# Editing a nanobody against yeast YDL144C

The target was the uncharacterized protein YDL144C from Saccharomyces cerevisiae.

Target sequence (possibly a single domain): MSRILVIGAGGVGVITALSLWLKKESDVSLVVRSDYDRVLKHGYTIESCDYGRLEGWRPHHIYSSVEDAASAADNQGYNYIVVTTKNIIDGPVNSRVSNIIRPVLEKNKELHGPQLTTHILLVQNGIDIEKEIWAEFPREQYRYTVLSGIQLIGSTKIGSGHISQVGQDHLSCGAFDPQDAAAIQAANDFVRMYSNEGQNFVEFDPRVRYSRWKKLLYNAAINTSTALVGLDVPRCLEFGVNKKSTEIEVFHPAMREIIAIAASEGIIIEEEFITMFTEITRKKVFKPSMCVDCEKGQLMELEVILGNPIRIAKRNGVATPTLSILYNLLVLVQAKLKERKGLLKFDEKTATLVDE

Starting nanobody, numbered sequentially rather than by an antibody scheme: QLQLVESGGGLVQAGGSLRLSCTASGSTYAMGWFRQGPGKEREFVAIISGSGGKTYYADSVKGRFTISRDNAKNTLYLQMNSLKSEDTAVYYCAAPDYYEGWSFDYWGKGTRVTVSS

A model of the two together, with the target as the first chain:
């Protein structure tokens, strides 16, 4: 029976833990930070379009921190680390994925040495998210694989211990390194452990890089635009000039720029996906995740969604006029959020940032 | 490779009805109907979830068209009622590639619907 540690207890993380738990093939642990005491005492209330209403639900184990999960007296090592946290690479250093997972990797190595390969599944948005893991954990010293989870789900924490899932869970899981046989096997095993007989949809992804660039059409054009203006997708589309300007002059040009950047990296994305991604949420009155994060006063995944593709574009000589405007405006929104959190200080007497 | 074959197109008078079918060569997830009218770009018509429990329609067809599926037969349907001359188009069935995520990667050749006044 696989031992799985899910890190992050937002809407995505809790439903991920629930799906694995319902399958009854895994020992499921969840890291529950601010909600720990509430969940310990009362469990979760979950309203799921896939799984129905549950009250008082807990996975097999809950912890208030990753360090506590790693140091638990009965920890026999985790086969999978599933990271569902937001990837805010311009945020605090202790929020870096490598720092978050390090206690578990060190403990697995202490307990099993080379006998246990740790499968690190990144269920996070963006591109180039795996590179930090490879840089920080030399393969000579650590036995691990890095897996990609691309999740299309409408699941939100609506209160302490309360999860609302209104969009069906669709997960694509694959290996970041397509030549790593152990990673490919681990991704296929995770698909089997996550699948709940038509209640959700989960599949193996043989082309992780392609899939992440393709999803970026939606994230880089729509998540970003909605976050900037604080509107759901239908309102963005209906409020445009002649009900057309948002898609024609913002969404479509941004998506074409992503397609061009992907092509400069050898990844061909079909232009038909511009229409598909524009239409898939046109009639869904909800706010994409970046918009929700911004409204909650939380930092955005700005760098992995916009910063990274723009840096690739600059290196490869690809023009990004639409993405660059979106990025630079959202950099200001992110700075405003950082200032409110005390991560950035502006000296009003000198009209300059305080260096620290 | 997943293959999609549409059928049921033809000539119909305005106000009439027509039912399109699309047979898939294997199991599918979400499926959709698109159409391309003369001199127009391809446009969304309807989409249905893999289970058949959720459906979405373009405003131009809502209330007149019904998408459905029979998963035992790997078949997608589009019931078109109260047809208008504006519905004249080539209608395409589309399905995602499970291995490439949420995208419509498979398309049929299309079936022509002509609505005469």
């Amino acid at each position: 029976m696989s031992r799985i540690l899910v890190i992050g207890a937002g809407g995505v993380g809790v439903i991920t833990a629930l799906s694995l738990w319902l399958k009854k093939e895994s020992d499921v642990s969840l890291v529950v930070r601010s909600d720990y005491d509430r969940v310990l005492k009362h469990g979760y209330t979950i309203e799921s379009c896939d799984y129905g209403r549950l009250e008082g639900w807990r996975p097999h184990h809950i912890y208030s921190s990753v360090e506590d999960a790693a140091s638990a007296a009965d920890n026999q090592g985790y086969n999978y680390i599933v990271v569902t946290t937001k990837n805010i690479i311009d945020g605090p250093v202790n929020s870096r994925v490598s720092n978050i997972i390090r206690p578990v990797l060190e403990k697995n190595k202490e307990l099993h040495g080379p006998q246990l390969t740790t499968h690190i599944l990144l269920v996070q948005n963006g591109i180039d998210i795996e590179k930090e893991i490879w840089a920080e954990f030399p393969r000579e010293q650590y036995r691990y694989t890095v897996l990609s989870g691309i999740q299309l789900i409408g699941s939100t924490k609506i209160g302490s211990g309360h999860i609302s899932q209104v969009g069906q869970d669709h997960l694509s899981c694959g290996a970041f390194d397509p030549q790593d046989a152990a990673a490919i096997q681990a991704a296929n095993d995770f698909v089997r452990m996550y699948s709940n007989e038509g209640q959700n949809f989960v599949e193996f992804d043989p082309r992780v890089r392609y899939s992440r660039w393709k999803k970026l059409l939606y994230n880089a054009a729509i998540n970003t635009s909605t976050a900037l203006v604080g509107l759901d997708v239908p309102r963005c589309l209906e409020f445009g000039v002649n009900k057309k300007s948002t898609e024609i002059e913002v969404f479509h040009p941004a998506m074409r720029e992503i397609i061009a950047i992907a092509a400069s990296e050898g990844i061909i994305i079909e232009e038909e996906f511009i229409t598909m991604f524009t239409e898939i949420t046109r009639k869904k009155v909800f706010k994409p995740s970046m918009c929700v994060d911004c409204e909650k006063g939380q930092l955005m995944e700005l760098e992995v969604i916009l910063g990274n593709p723009i840096r690739i574009a600059k290196r490869n000589g690809v023009a990004t006029p639409t993405l660059s405007i979106l990025y630079n405006l959202l950099v200001l929104v992110q700075a405003k959020l950082k200032e409110r959190k005390g991560l950035l200080k502006f000296d009003e007497k000198t009209a300059t940032l305080v260096d620290e | 490779q997943l293959q999609l074959v549409e059928s049921g197109g033809g000539l119909v008078q305005a106000g009439g009805s027509l039912r399109l079918s699309c047979t898939a060569s294997g199991s599918t997830y979400a499926m959709g109907w698109f159409r391309q009218g003369p001199g127009k770009e391809r446009e969304f018509v309807a989409i249905i979830s893999g289970s058949g429990g959720k459906t979405y329609y373009a405003d131009s067809v809502k209330g007149r068209f019904t998408i459905s599926r029979d998963n035992a037969k790997n078949t997608l349907y589009l019931q078109m009622n109260s047809l208008k001359s504006e519905d004249t188009a080539v209608y395409y069935c589309a399905a995602p590639d499970y291995y490439e995520g949420w995208s419509f990667d498979y398309w049929g050749k299309g079936t022509r619907v002509t609505v005469s006044s």

Every structure and binding outcome here was computed from models of the two proteins together, and none was measured.

## Step 1: I47V, A58V, P96R and D97G

With I47V, A58V, P96R and D97G, predicted affinity increased greatly, and this design became the incumbent, the best so far and the basis for further edits.

The starting nanobody could not be placed reliably on the target, but the edited one could. Its Val47, one carbon smaller than the old isoleucine, rested against target Ala263 and Ile268, a nonpolar patch formed by a helix and the following loop. Binder Arg96 donated a hydrogen bond to the backbone of target Gly266, although it lay near the likewise positive target Arg209. Binder Val58 and Gly97 made no lasting contact. Removing a proline and adding a glycine may have let the nanobody's third binding loop change shape, but no single edit could be credited.

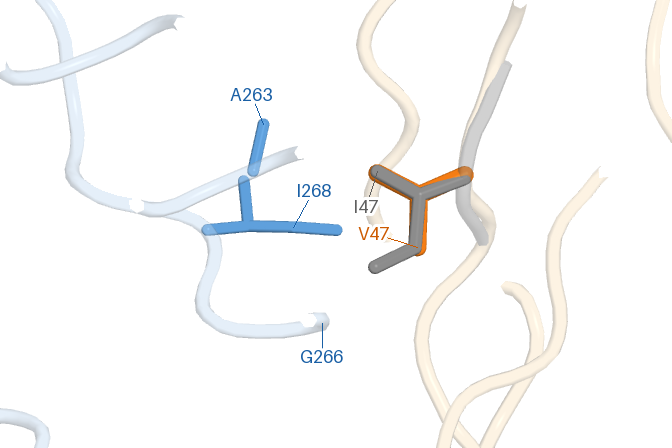
I47V near target Ala263, Gly266 and Ile268, with the old binder laid onto the new pose, the old side chain gray, the new one orange and target residues blue. The close-ups each come from a single predicted structure, whose polar contacts are dashed; the description keeps to bonds found in a majority of the models.

## Step 2: Y29E and Y99S

The pair Y29E and Y99S probably lowered computed binding, and the incumbent stayed.

Binder position 29 had no steady partner as tyrosine or glutamate. Binder Tyr99 had lain against target Arg207, whereas the much shorter serine only brushed target Gln179. Binder Tyr98 also lost its packing on target Gln179, and binder Trp102 left target Trp134. This thinning of aromatic contacts could account for a decline.

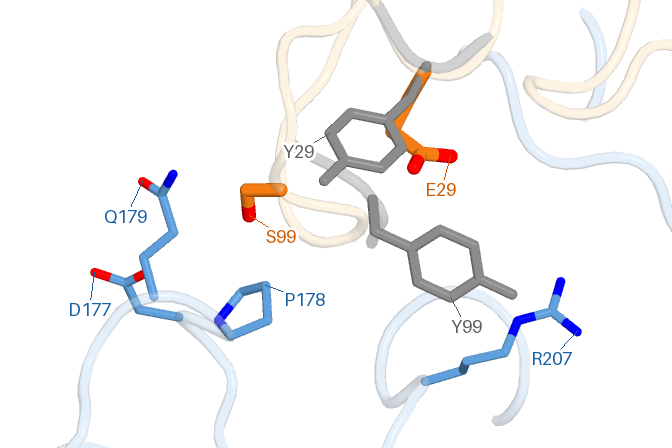
Y99S and Y29E, with target Asp177, Pro178, Gln179 and Arg207.

## Step 3: Y29E

On its own, Y29E scored slightly below the incumbent and was dropped.

Again neither residue at binder position 29 held on to the target, yet binder Tyr98 came away from target Gln179 and binder Tyr99 from target Arg207. Exchanging an aromatic ring for a negative charge may therefore have acted indirectly, by shifting the third binding loop.

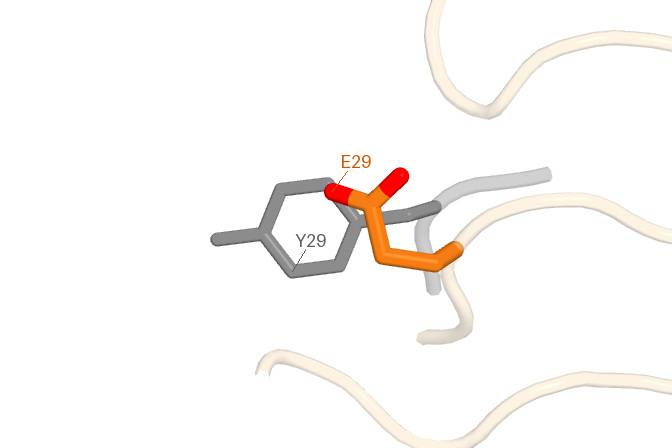
Y29E, with no target residue near enough to be drawn.

## Step 4: Y56F, G101D and S103K

The calculation slightly favored Y56F, G101D and S103K, and all three entered the incumbent.

Binder Phe56 covered target Ile259, Ala260 and Ala263 just as tyrosine had, and those nonpolar side chains offer nothing to a hydroxyl. Binder Gly101 had made a backbone hydrogen bond to target Arg209, while Asp101 found no regular partner. Binder Ser103 had grazed target Arg209 and Glu265, and Lys103 grazed only the latter.

Nearby, binder Trp102 traded its backbone hydrogen bond to target Arg209 for packing against that residue and target Pro178, and binder Glu100 left target Arg207. The small gain could not be assigned to any one edit.

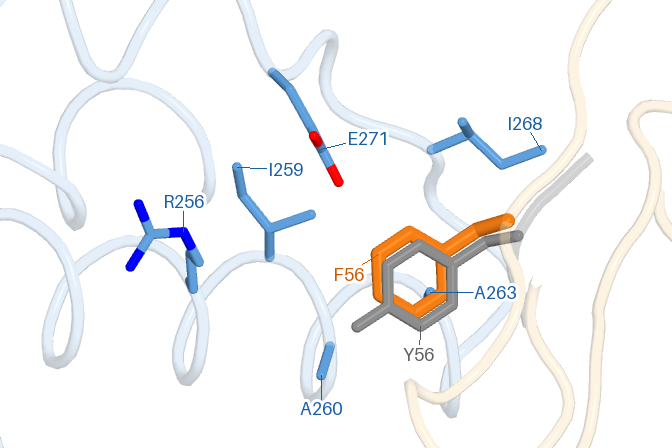
Y56F among target residues including Ile259, Ala260, Ala263 and Ile268.

## Step 5: A30S, F56Y and K103S

Computed binding went down with A30S, F56Y and K103S, so none was kept.

Binder Ser30 retained alanine's contact with target Gly266 and added a hydrogen bond to its backbone. Binder Tyr56 covered the same helix patch as phenylalanine, and Ser103 lightly touched target Arg209 as well as Glu265. Binder Tyr99 gained a hydrogen bond to target Arg207, and binder Glu100 settled against target Pro178 and Arg207.

However, binder Trp102 lost target Pro178 and binder Phe104 lost target Ser264. Polar groups must shed water to pair up, so the new hydrogen bonds may not have repaid the lost aromatic packing.

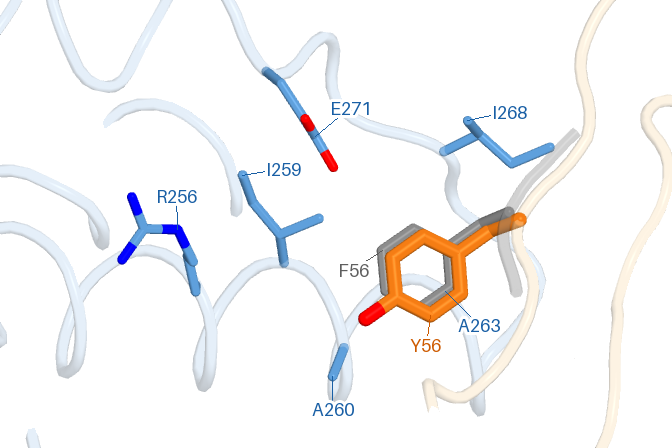
F56Y beside target Arg256, Ile259, Ala260, Ala263, Ile268 and Glu271.

## Step 6: R96Y

The single edit R96Y sharply decreased predicted affinity, and the incumbent kept its arginine.

In the incumbent's model, binder Arg96 only skimmed target Glu265, Gly266 and Ile267. Tyrosine looked better connected, lying against target Glu265 and Gly266 and hydrogen bonding to target Arg209 and the Glu265 backbone. Binder Tyr99 reached target Gln179, and binder Asp101 formed a salt bridge with target Arg207. Binder Trp102 regained its backbone hydrogen bond to target Arg209 but stopped packing on it and on Pro178.

These contacts did not explain so large a fall. One possibility is that this site accommodates a flexible arginine better than a rigid ring.

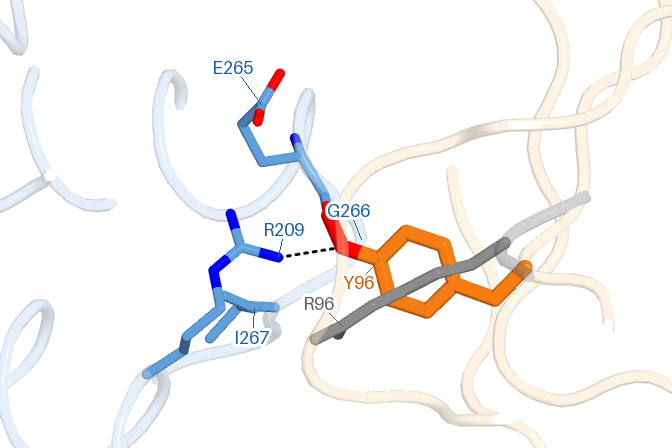
R96Y with target Arg209, Glu265, Gly266 and Ile267.

## Step 7: F56Y, W102R and K103S

Combining F56Y, W102R and K103S left computed binding about the same, and the incumbent stood.

Binder Trp102 had spanned target Trp134, Asp177, Pro178 and Arg209, of which arginine kept only Trp134. Binder Tyr56 preserved the helix contacts, and Ser103 made glancing ones with target Arg209, Glu265 and Arg315. Binder Tyr99 replaced Tyr98 against target Gln179. Meanwhile binder Asp101 gained packing on target Pro178 and a salt bridge with target Arg209, which may have offset the loss of the tryptophan.

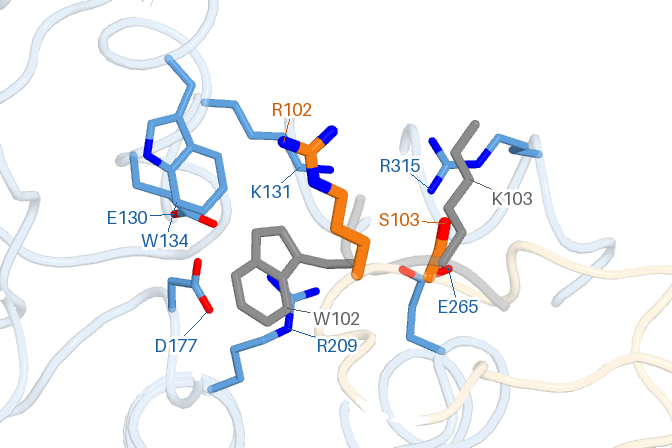
W102R and K103S, with target residues including Trp134, Asp177, Arg209 and Glu265.

## Step 8: Y99S and D101G

The design carrying Y99S and D101G was expected to be a stronger binder, and it became the incumbent.

Neither Tyr99 nor Asp101 of the binder had a steady target contact. Ser99 had none either, and Gly101 just reached target Arg209. Binder Glu100 returned to target Arg207, while binder Trp102 lost target Pro178.

Trimming idle side chains and removing a negative charge beside Glu100 may have helped the loop settle. Y99S had also appeared in the probable decline of step 2, but there it accompanied Y29E and removed a tyrosine that was touching the target.

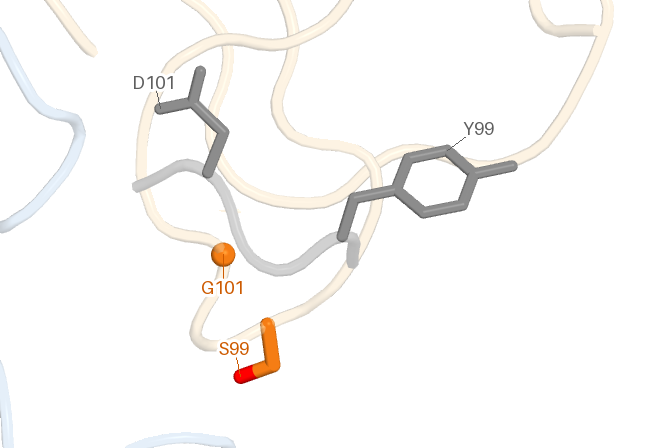
D101G and Y99S, with the old binder laid onto the new pose and no target residue close enough to draw.

## Step 9: V47I and F56I

Together, V47I and F56I were strongly disfavored by the calculation and were discarded.

Binder Val47 had sat against target Ala263 and Ile268, and binder Phe56 against target Ile259, Ala260 and Ala263. With isoleucine at both positions, the nanobody no longer had a dependable placement. Both edits preserved nonpolar character, which suggests that shape mattered around target Ala263. The starting design also had Ile47 and also lacked a clear pose, but neither edit was tested alone.

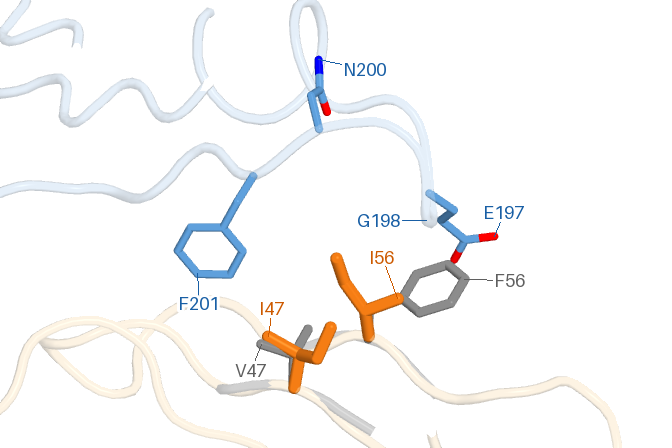
F56I and V47I, with the old binder laid onto the new pose and target Glu197, Gly198, Asn200 and Phe201 drawn.

## Step 10: A30S and K103S

Predicted affinity decreased with A30S and K103S, leaving the incumbent in place.

Binder Ser30 again added a hydrogen bond to the backbone of target Gly266. Binder Ser103 hydrogen bonded to target Glu265, which lysine had only brushed. The backbone of binder Ser99 bonded to target Gln179, and binder Trp102 met target Lys131.

Binder Glu100, though, left target Arg207 and came close to target Asp177. Moving an acid from a positive neighbor to a negative one plausibly outweighed the added bonds.

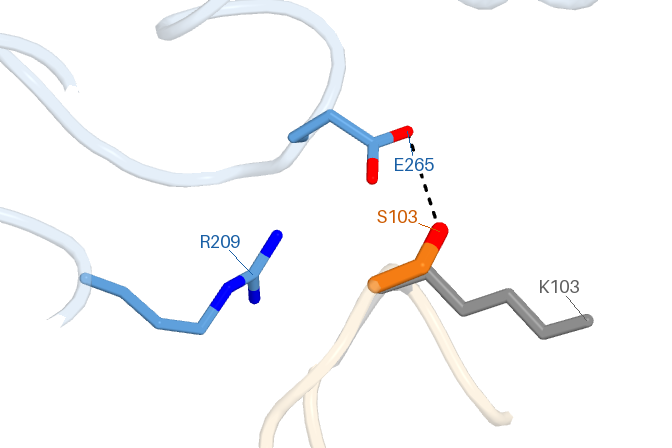
K103S next to target Arg209 and Glu265.

## Step 11: W102R and K103S

The variant with W102R and K103S scored slightly above the incumbent and replaced it.

Binder Trp102 had leaned on target Trp134 and Asp177. Arg102 gave up that packing and used its backbone to hydrogen bond to target Arg209. Binder Ser103 remained peripheral, grazing target Arg209 in addition to Glu265. Because the new bond came from the main chain, the benefit may have reflected loop position more than arginine's charge. The same pair had made no clear difference in step 7, alongside F56Y and before the loop edits of step 8.

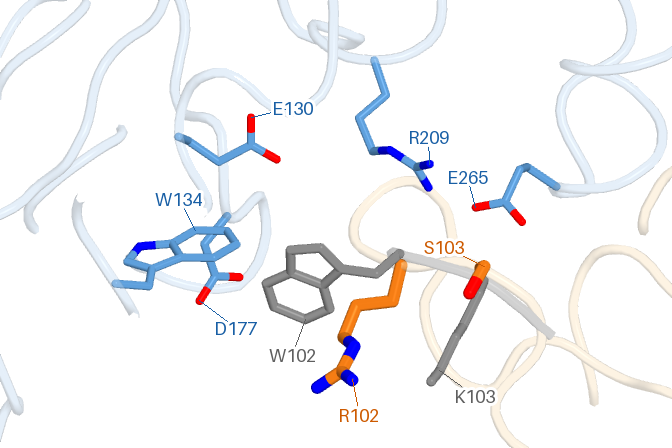
W102R and K103S near target Glu130, Trp134, Asp177, Arg209 and Glu265.

## Step 12: I48V

I48V left predicted affinity essentially unchanged and was not adopted.

Either side chain at binder position 48 made only marginal contact with target Ile268. Elsewhere, binder Glu100 gained a salt bridge with target Arg139 and packing on target Trp134 and Asp177, while binder Lys54 lost its salt bridge with target Glu270. These changes may have roughly cancelled.

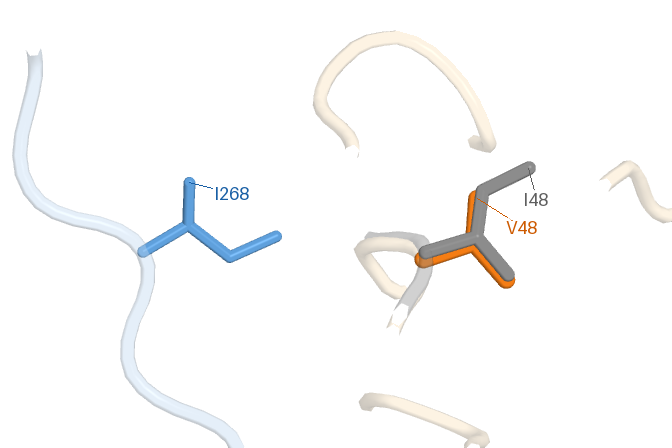
I48V beside target Ile268.

## Step 13: F56W

With F56W, the nanobody was expected to be a weaker binder, so phenylalanine stayed.

Binder Trp56 lay on the same target residues, Ile259, Ala260 and Ala263, so the contacts alone did not explain the drop. The larger ring gained no new partner and may have fitted this small helix patch less comfortably.

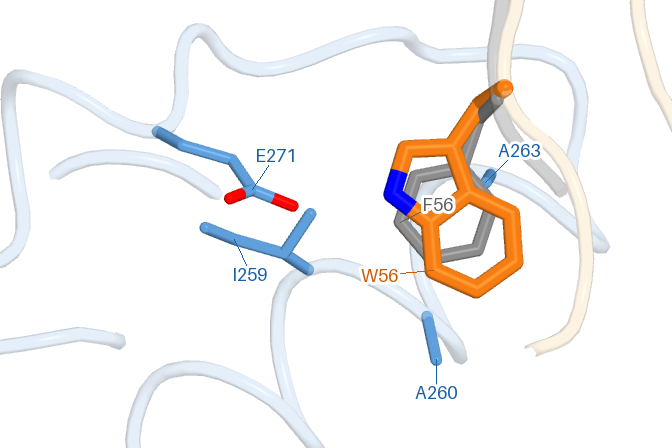
F56W with target Ile259, Ala260, Ala263 and Glu271.

## Step 14: Y29E, A30S and F56Y

The combination of Y29E, A30S and F56Y scored about level with the incumbent, which was retained.

Binder position 29 still had no steady partner, Ser30 again added its hydrogen bond to the backbone of target Gly266, and binder Tyr56 kept phenylalanine's helix contacts. Each edit had appeared earlier in a disfavored variant, so any penalties they carry seemed small or dependent on the surrounding sequence.

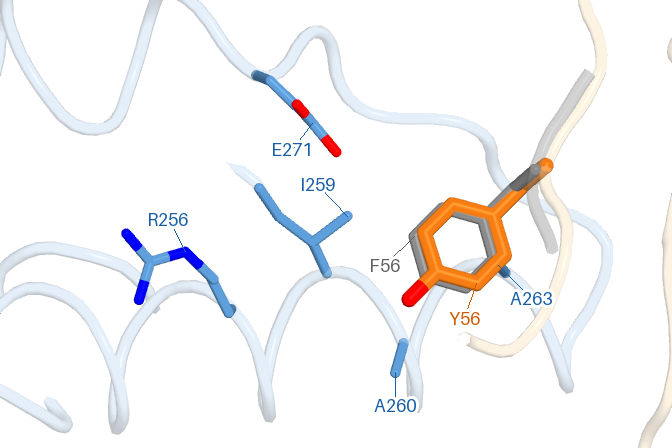
F56Y near target Arg256, Ile259, Ala260, Ala263 and Glu271.

## The resulting design

The best design overall came from step 11 and was predicted to bind far more strongly than the start, with a confidently modelled interface. It carried I47V, Y56F, A58V, P96R, D97G, Y99S and W102R, while positions 101 and 103 had returned to their original residues.

Final sequence: QLQLVESGGGLVQAGGSLRLSCTASGSTYAMGWFRQGPGKEREFVAVISGSGGKTFYVDSVKGRFTISRDNAKNTLYLQMNSLKSEDTAVYYCAARGYSEGRSFDYWGKGTRVTVSS

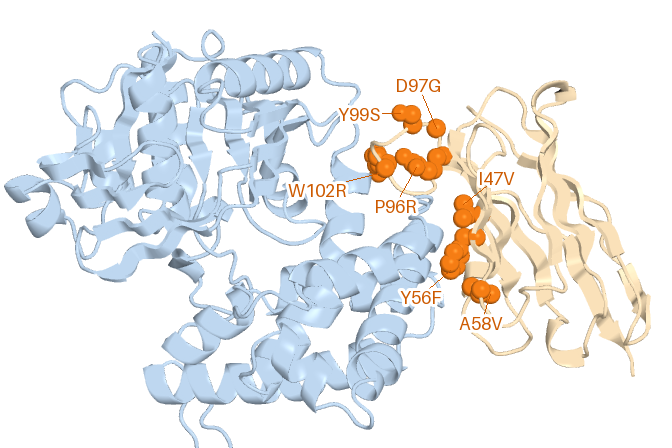
The whole final complex, with the target pale blue, the binder pale orange and side chains that differ from the start shown as orange spheres.

## What this target wants from a binder

The predictions favor well-fitted nonpolar side chains on the target helix and loop from Ile259 to Ile268. Binder Val47 and Phe56 met at target Ala263, with Ala30, Phe44 and Phe104 extending the coverage. Binder Phe34, Glu43 and Phe44 also engaged target Asn316 to Val318, including a backbone-to-backbone hydrogen bond from Phe44 to target Asn316.

Around that core, the favored design placed binder Arg96 on the backbone of target Gly266 and formed salt bridges from binder Lys54 to target Glu270 and from binder Glu100 to target Arg207. Binder Tyr98 rested on target Gln179, the backbone of binder Arg102 bonded to target Arg209, and small residues were favored as a pair at binder positions 99 and 101.

The calculations argue against tyrosine at binder position 96, tryptophan at 56, and isoleucine at 47 and 56 together, although tyrosine at 56 could be tolerated. They also give little reason to add hydrogen bonds for their own sake: binder Ser30 made one whenever it appeared, yet no design containing it was favored over its incumbent.